# Editing a minibinder against a Nitrospira HPt domain-containing protein

The target is an HPt domain-containing protein from Nitrospira.

Target sequence: MSEYAAILDLPAALNRLDGDKELFLTLAGMFLERTVQDIVSIRAALDAHDLPRLAKEAHRLKGSAMEFCAAPMVEAAKQLEHSARSGVANDMSVLYGTMQQELDRLTTALEAIIHTGFPE

Starting binder sequence: QEEEEDEFDSEFDKLYEALFYLLRRLRRAEEEEDEEDSEESERERKKLKRLIREVVEILRRRRRRRRRRRRRQ

Predicted structure:
Amino acid sequence: MSEYAAILDLPAALNRLDGDKELFLTLAGMFLERTVQDIVSIRAALDAHDLPRLAKEAHRLKGSAMEFCAAPMVEAAKQLEHSARSGVANDMSVLYGTMQQELDRLTTALEAIIHTGFPE
Amino acid sequence: QEEEEDEFDSEFDKLYEALFYLLRRLRRAEEEEDEEDSEESERERKKLKRLIREVVEILRRRRRRRRRRRRRQ
Repeated sequence: MSEYAAILDLPAALNRLDGDKELFLTLAGMFLERTVQDIVSIRAALDAHDLPRLAKEAHRLKGSAMEFCAAPMVEAAKQLEHSARSGVANDMSVLYGTMQQELDRLTTALEAIIHTGFPE
Repeated sequence: QEEEEDEFDSEFDKLYEALFYLLRRLRRAEEEEDEEDSEESERERKKLKRLIREVVEILRRRRRRRRRRRRRQ
């Protein structure tokens, strides 16, 4: 059981890649680079009340998090996506905040793995 | 002119999205292995892994070229 188990299922994510740690680290780095823009795009859509764009962007981030087996992040993105798609706007700032917190947890874990290595 | 904001390479975005699409396909192929036809699923997984590695190499080459341009400034 790794210290990251509350954030992502690292054994499952590695197993899909046949244990290829170098590939995992490359994918993690690309995800980290892309999420900077993803958050900007989601925040812009939220500020503009552009619900179709918000749903689309949350959906894309949800898909990326699924490939890291990051269930809490996946669920947070799913709830934001669902709220945007249904048009219920009264709780979206709260859902955005929750998603941002889970994304911070995921990106911090991925950065730690990149810089300090895989847990034993 | 807003050329300085072209850090966001549209080709990079397309390759990134293709990469994660291939990863999703790989995950689905693994799930189908539990149902049956493991030989076909194994061939599909091997093909997807090759494609993923090719896309990753393309992305790595483009990132290196972009970094070299920035270092000259």

Every structure and binding outcome here comes from a computed prediction of the interface, not from a measurement.

## The aromatic patch on helix 1 and its surroundings

The first variant has asparagine in place of binder Phe20 and tyrosine in place of binder Leu23. In silico, its affinity is on par with that of the start, which remains the working design. Phe20 rests against target Ser64, Glu67 and Phe68, whereas asparagine hydrogen-bonds to the backbone of target Gly63. Tyr23 keeps target Glu67 but loses Leu27, and the pose shifts.

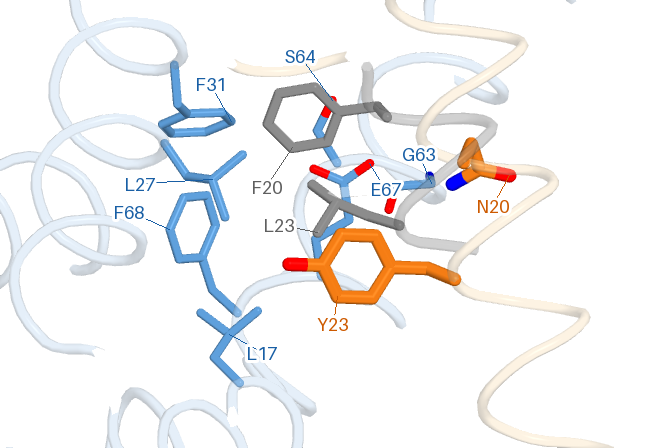
Asparagine in place of Phe20 and tyrosine in place of Leu23, with old side chains gray, new ones orange and target residues, including Leu27, Gly63 and Glu67, blue. Only one of the repeated predictions is pictured each time, with dashes for its possible hydrogen bonds; some don't hold up in repeat predictions, and the text doesn't count them.

With leucine in place of Phe20 and methionine in place of Leu59, the predicted interface score is likely equal to the working design's. Leu20 trades the ring's contacts for target Arg60, and Met59 lies against target Met30 as leucine did. Both positions stay hydrophobic, which may explain the tolerance. Neither edit is kept.

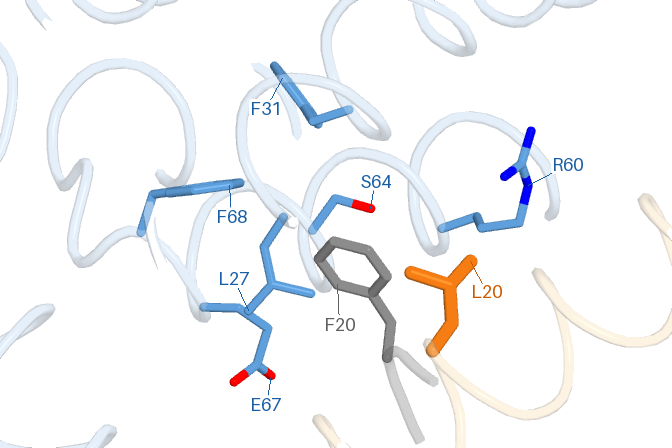
Leucine in place of Phe20, near target Arg60, Ser64, Glu67 and Phe68.

With arginine in place of Tyr16 and asparagine in place of Leu19, the complex is predicted to be far less stable. The original pair covers target Leu27, Met30, Phe31 and Arg34, and the variant cannot be placed reliably. Charged and polar groups probably suit this largely greasy surface poorly.

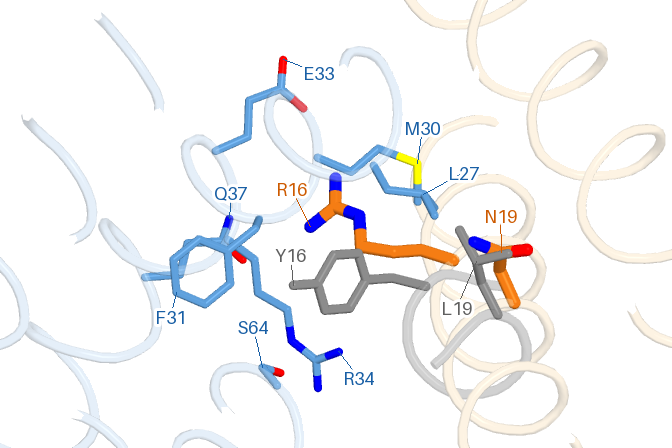
Arginine in place of Tyr16 and asparagine in place of Leu19, with target Leu27, Met30, Phe31 and Arg34.

Tyrosine in place of Phe12, with leucine in place of binder Arg60, leaves computed affinity about level. Either ring at position 12 only grazes the target. Leu60 exchanges a hydrogen bond to target Thr26 for packing against Met30, perhaps an even trade. The working design is unchanged.

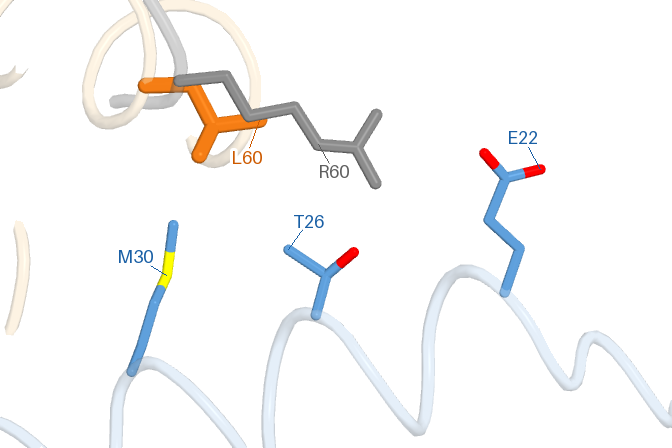
Leucine in place of binder Arg60, beside target Glu22, Thr26 and Met30.

For leucine in place of Phe8 and glutamate in place of Tyr16, the predicted interface score is likely worse than the working design's. Phe8 originally meets target Gln37, and Tyr16 covers target Met30, Phe31 and Arg34. No dependable pose emerges. A carboxylate may be costly to bury here, though the two edits cannot be separated.

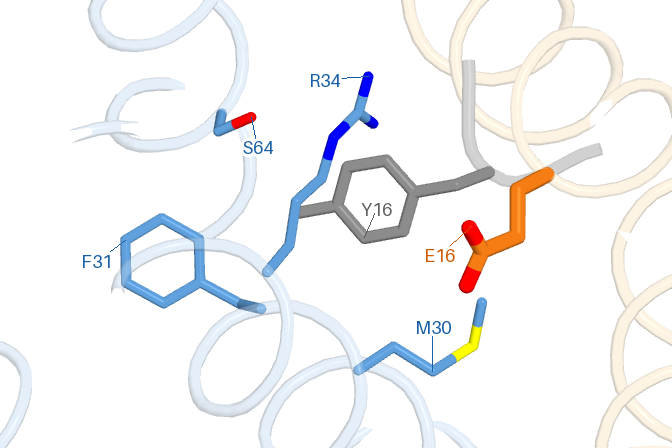
Glutamate in place of Tyr16, with target Met30, Phe31, Arg34 and Ser64.

With isoleucine in place of Phe20 and tyrosine in place of Arg24, the modelled complex is about equally stable. Isoleucine sits against target Gly63 and Ser64, giving up Glu67 and Phe68, while position 24 stays at the fringe. The ring at 20 appears dispensable, but neither edit is adopted.

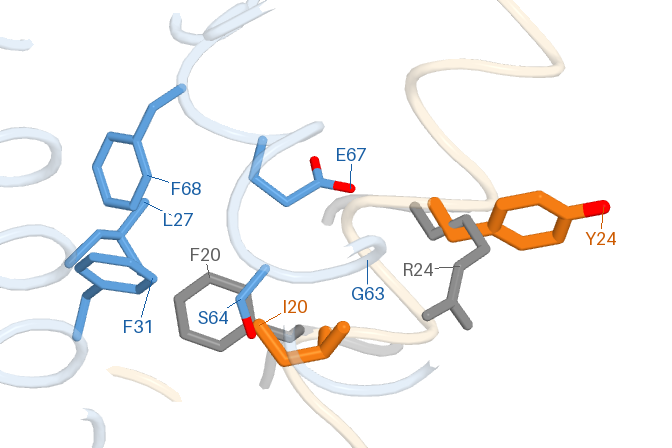
Isoleucine in place of Phe20 and tyrosine in place of Arg24, near target Gly63, Ser64 and Glu67.

Next come methionine in place of Tyr16 and phenylalanine in place of Leu26. In silico, affinity declines relative to the working design. Leu26 only brushes target Arg16 beforehand, and the variant's pose is too uncertain to read. Methionine may cover target Met30 and Arg34 less well than a flat ring, or the added bulk at 26 may interfere.

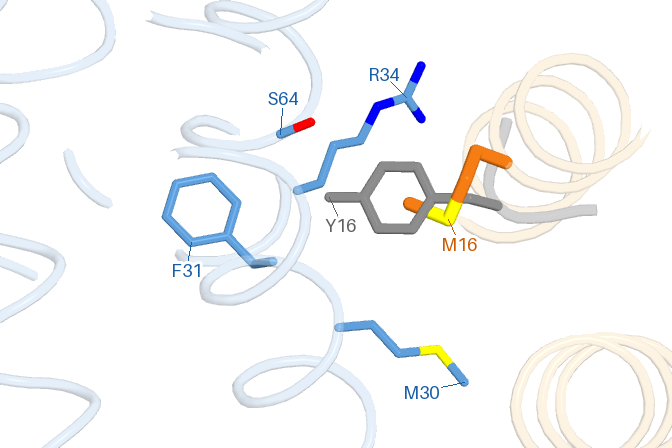
Methionine in place of Tyr16, with target Met30, Phe31, Arg34 and Ser64.

## Around target Leu27 and Met30

For phenylalanine in place of binder Leu23 and arginine in place of Asp34, the predicted interface score is likely better than the working design's. Phe23 retains leucine's contacts with target Leu27 and Glu67 and also reaches Arg16 and Leu17. The pose shifts, and binder Leu26 settles against target Arg16. Binder position 34 makes no lasting contact in either form, so the ring's wider reach is a plausible explanation, although no variant isolates it. Both edits enter the working design.

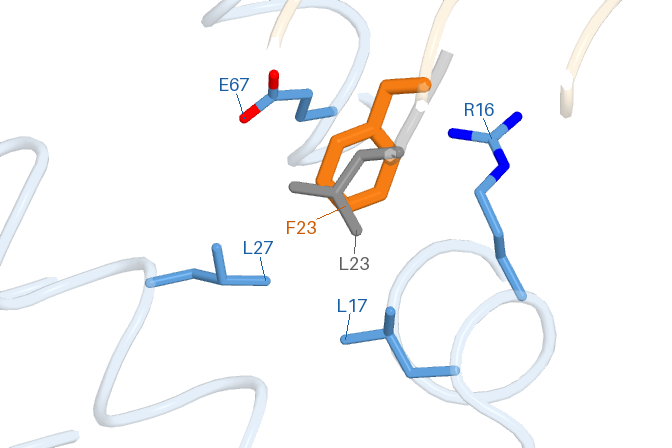
Phenylalanine in place of binder Leu23, among target Arg16, Leu17, Leu27 and Glu67.

With glutamine in place of Leu59 and leucine in place of Arg63, the complex is predicted to be far more stable. Gln59 still lies against target Met30, while Leu63 gives up arginine's contact with that residue and its salt bridge to target Glu33. Binder Phe12 now packs against both, although binder Asp9 comes near the like charge of Glu33. Closer seating of helix 1 may contribute, but the contacts do not fully explain so large a gain. Both edits are carried forward.

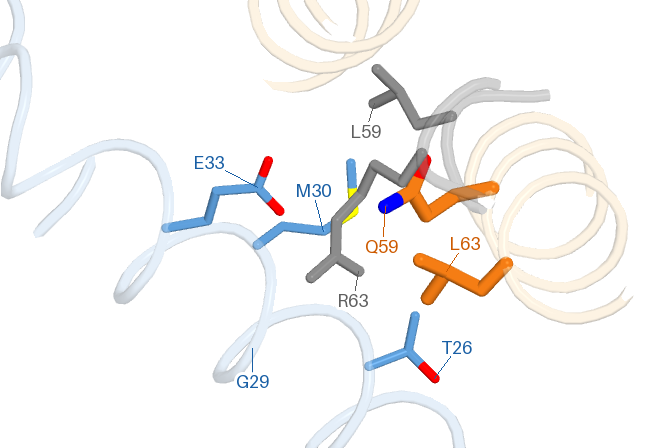
Glutamine in place of Leu59 and leucine in place of Arg63, near target Thr26, Met30 and Glu33.

Glutamate in place of Asp13, with alanine in place of Val56, gives computed affinity on par with the new working design. Glu13 forms a salt bridge to target Arg34, while binder Glu17 loses its bridges to target Arg34 and Arg60. The smaller Ala56 keeps target Thr26 but loses Leu23 and Leu27, and binder Ile52 picks up target Leu23. Gains and losses seem to cancel, and neither edit is kept.

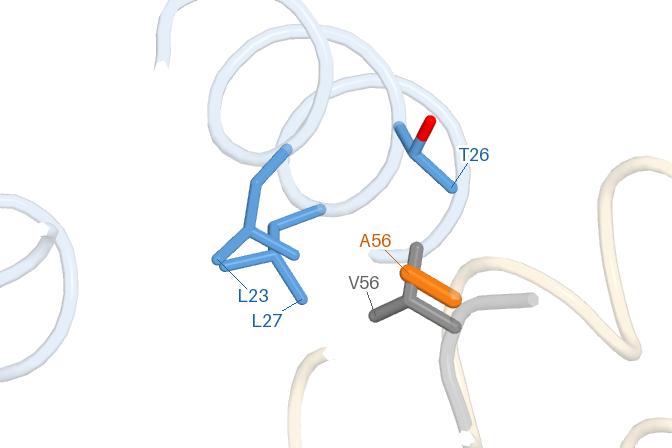
Alanine in place of Val56, facing target Leu23, Thr26 and Leu27.

## The central rings and the charged rim

For glutamine in place of Phe20 and aspartate in place of Lys49, the predicted interface score is likely far worse than the working design's. Gln20 replaces ring packing with hydrogen bonds to target Ser64 and the backbone of target Arg60. Lys49 had a salt bridge to target Asp18 and a hydrogen bond to the backbone of target Arg16; aspartate instead sets one negative charge beside another. That repulsion plausibly contributes, and binder Phe23 and Leu26 also lose packing nearby.

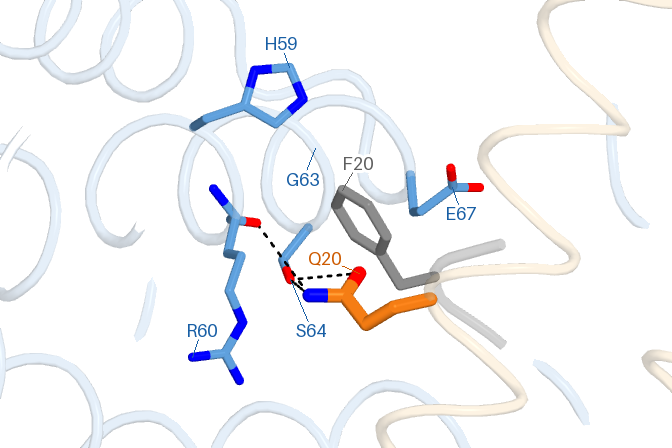
Glutamine in place of Phe20, near target Arg60, Gly63 and Ser64.

With phenylalanine in place of Tyr16 and aspartate in place of Phe20, the modelled complex is about equally stable. Phe16 holds target Met30 and Arg34 but loses Phe31 and the hydrogen bond to Ser64. Asp20 sits near the like charge of target Glu67, and binder Glu17 loses its salt bridges. The contacts do not explain why this costs so little. The working design stands.

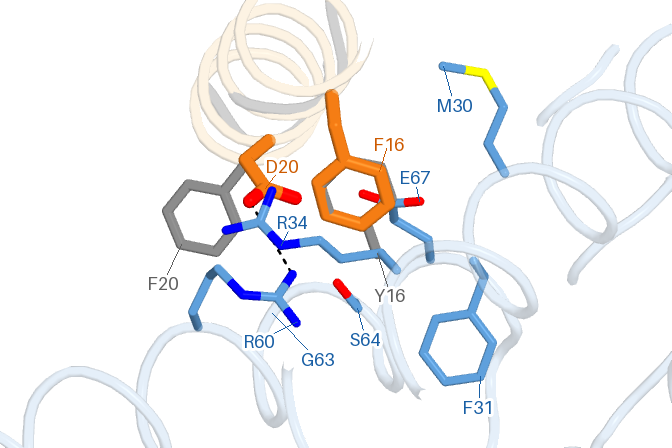
Phenylalanine in place of Tyr16 and aspartate in place of Phe20, with target Met30, Arg34, Ser64 and Glu67.

Phenylalanine in place of Tyr16, now with leucine in place of Lys49, leaves affinity about level in silico. The ring again covers target Met30 and Arg34. Leu49 trades lysine's polar bonds for packing against target Leu17 and Asp18, and binder Arg45 bridges to Asp18 as binder Arg53 lets go. Position 49 apparently tolerates a neutral side chain. Neither edit is retained.

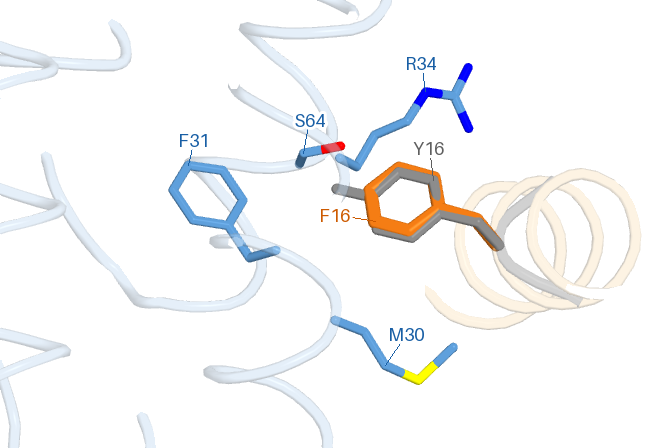
Phenylalanine in place of Tyr16, beside target Met30, Phe31, Arg34 and Ser64.

For phenylalanine in place of Tyr16 with lysine in place of Leu26, the predicted interface score is likely far worse than the working design's. Leu26 had rested against target Arg16, and the variant has no trustworthy pose. Since Phe16 is tolerated in the previous two variants, suspicion falls on lysine, which would bring a positive charge toward that arginine.

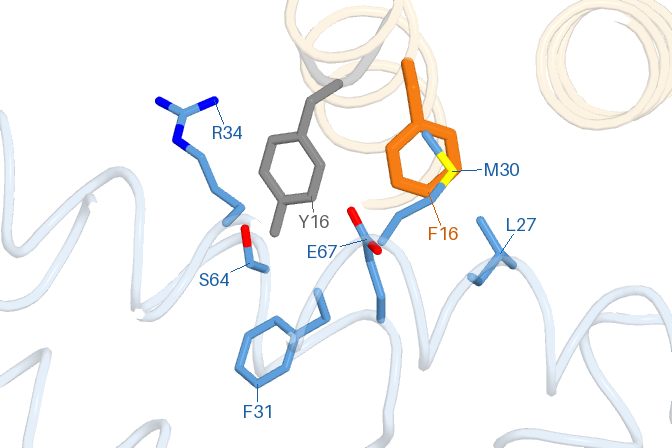
Phenylalanine in place of Tyr16, overlaid on the earlier design's pose, with target Met30, Phe31, Arg34 and Ser64.

With tyrosine in place of Phe12 and glutamate in place of Gln59, the complex is predicted to be far less stable. Tyr12 gains a hydrogen bond to the backbone of target Met30 but loses Arg34. Glu59 keeps the Met30 contact while placing an acid near target Glu33. Tyr12 was tolerated in an earlier setting, so repulsion at 59 is the likelier cause, though unproven.

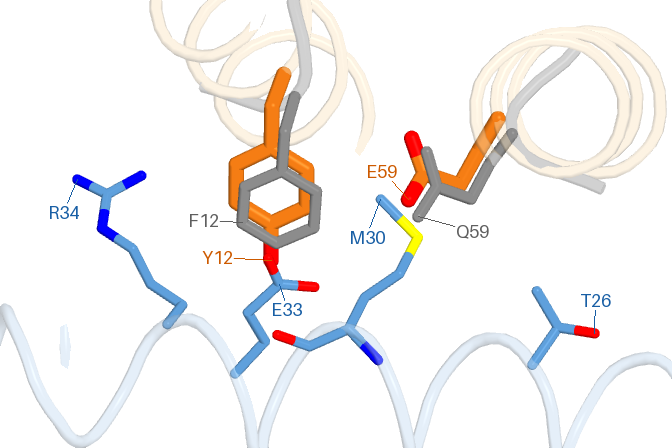
Tyrosine in place of Phe12 and glutamate in place of Gln59, near target Met30, Glu33 and Arg34.

The next variant has threonine in place of Phe20 and glutamine in place of Glu30. Computed affinity falls steeply relative to the working design. Threonine makes no persistent contact where the ring met target Arg60 and Gly63, and neutral Gln30 loses the salt bridge to target Arg16. Position 20 accepts other small residues, which hints that the lost bridge matters.

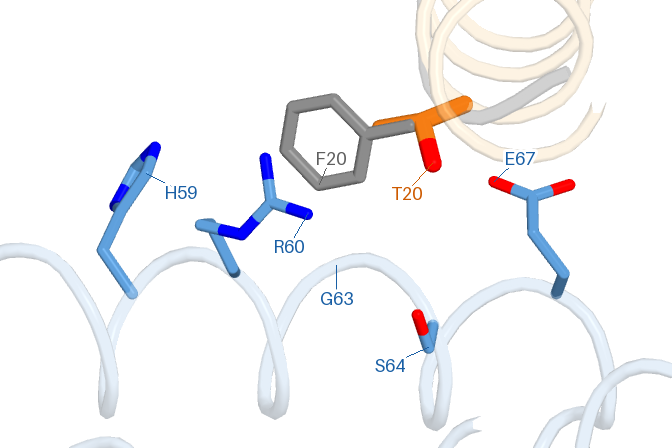
Threonine in place of Phe20, with target Arg60, Gly63, Ser64 and Glu67.

For valine in place of Leu19 and tyrosine in place of Phe20, the predicted interface score is likely equal to the working design's. Valine still meets target Leu27 and Met30, and tyrosine still meets target Arg60 and Gly63. These conservative edits seem to preserve the local packing, and neither is carried forward.

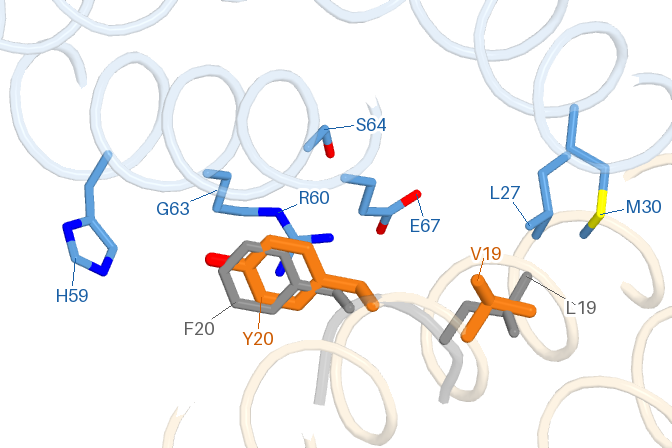
Valine in place of Leu19 and tyrosine in place of Phe20, with target Leu27, Met30, Arg60 and Gly63.

With glutamate in place of Phe20 and tryptophan in place of Glu30, the modelled complex is less stable. Glu20 only skims the target. Trp30 spreads over target Ala12, Asn15 and Arg16 and hydrogen-bonds to Asn15, but the salt bridge to Arg16 is gone. The new packing apparently does not repay what the two edits remove.

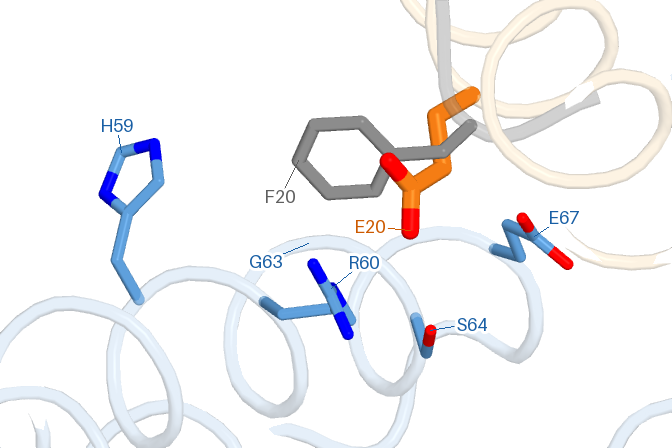
Glutamate in place of Phe20, near target Arg60, Ser64 and Glu67.

## The whole interface

The best design overall has phenylalanine in place of Leu23, arginine in place of Asp34, glutamine in place of Leu59 and leucine in place of Arg63. It is predicted to bind far better than the start, with a confidently modelled interface.

Final binder sequence: QEEEEDEFDSEFDKLYEALFYLFRRLRRAEEEEREEDSEESERERKKLKRLIREVVEIQRRRLRRRRRRRRRQ

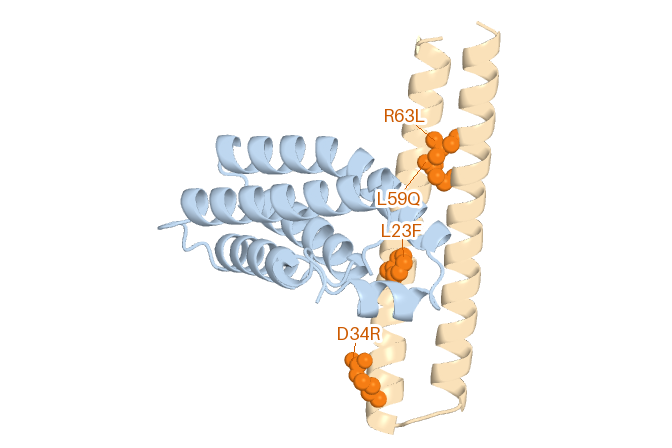
The final complex, with the target pale blue, the binder pale orange and side chains that differ from the start as orange spheres.

The predictions favor a hydrophobic face on binder helix 1: aromatic rings at 12 and 16 over target Met30 and Arg34, an aliphatic residue at 19 against target Leu27, and phenylalanine at 23 reaching target Leu17. Position 20 accepts varied side chains, though no replacement comes with a predicted gain. On helix 2, they favor glutamine at 59 together with leucine at 63.

At the rim, they favor leucine at 26 and glutamate at 30 beside target Arg16, and lysine or leucine at 49 beside target Asp18. The choices to avoid, all inferred from paired edits, are a nonaromatic residue at binder position 16, a positive charge at 26, loss of the acid at 30, and an acid at 49 or 59, where it would face target Asp18 or Glu33.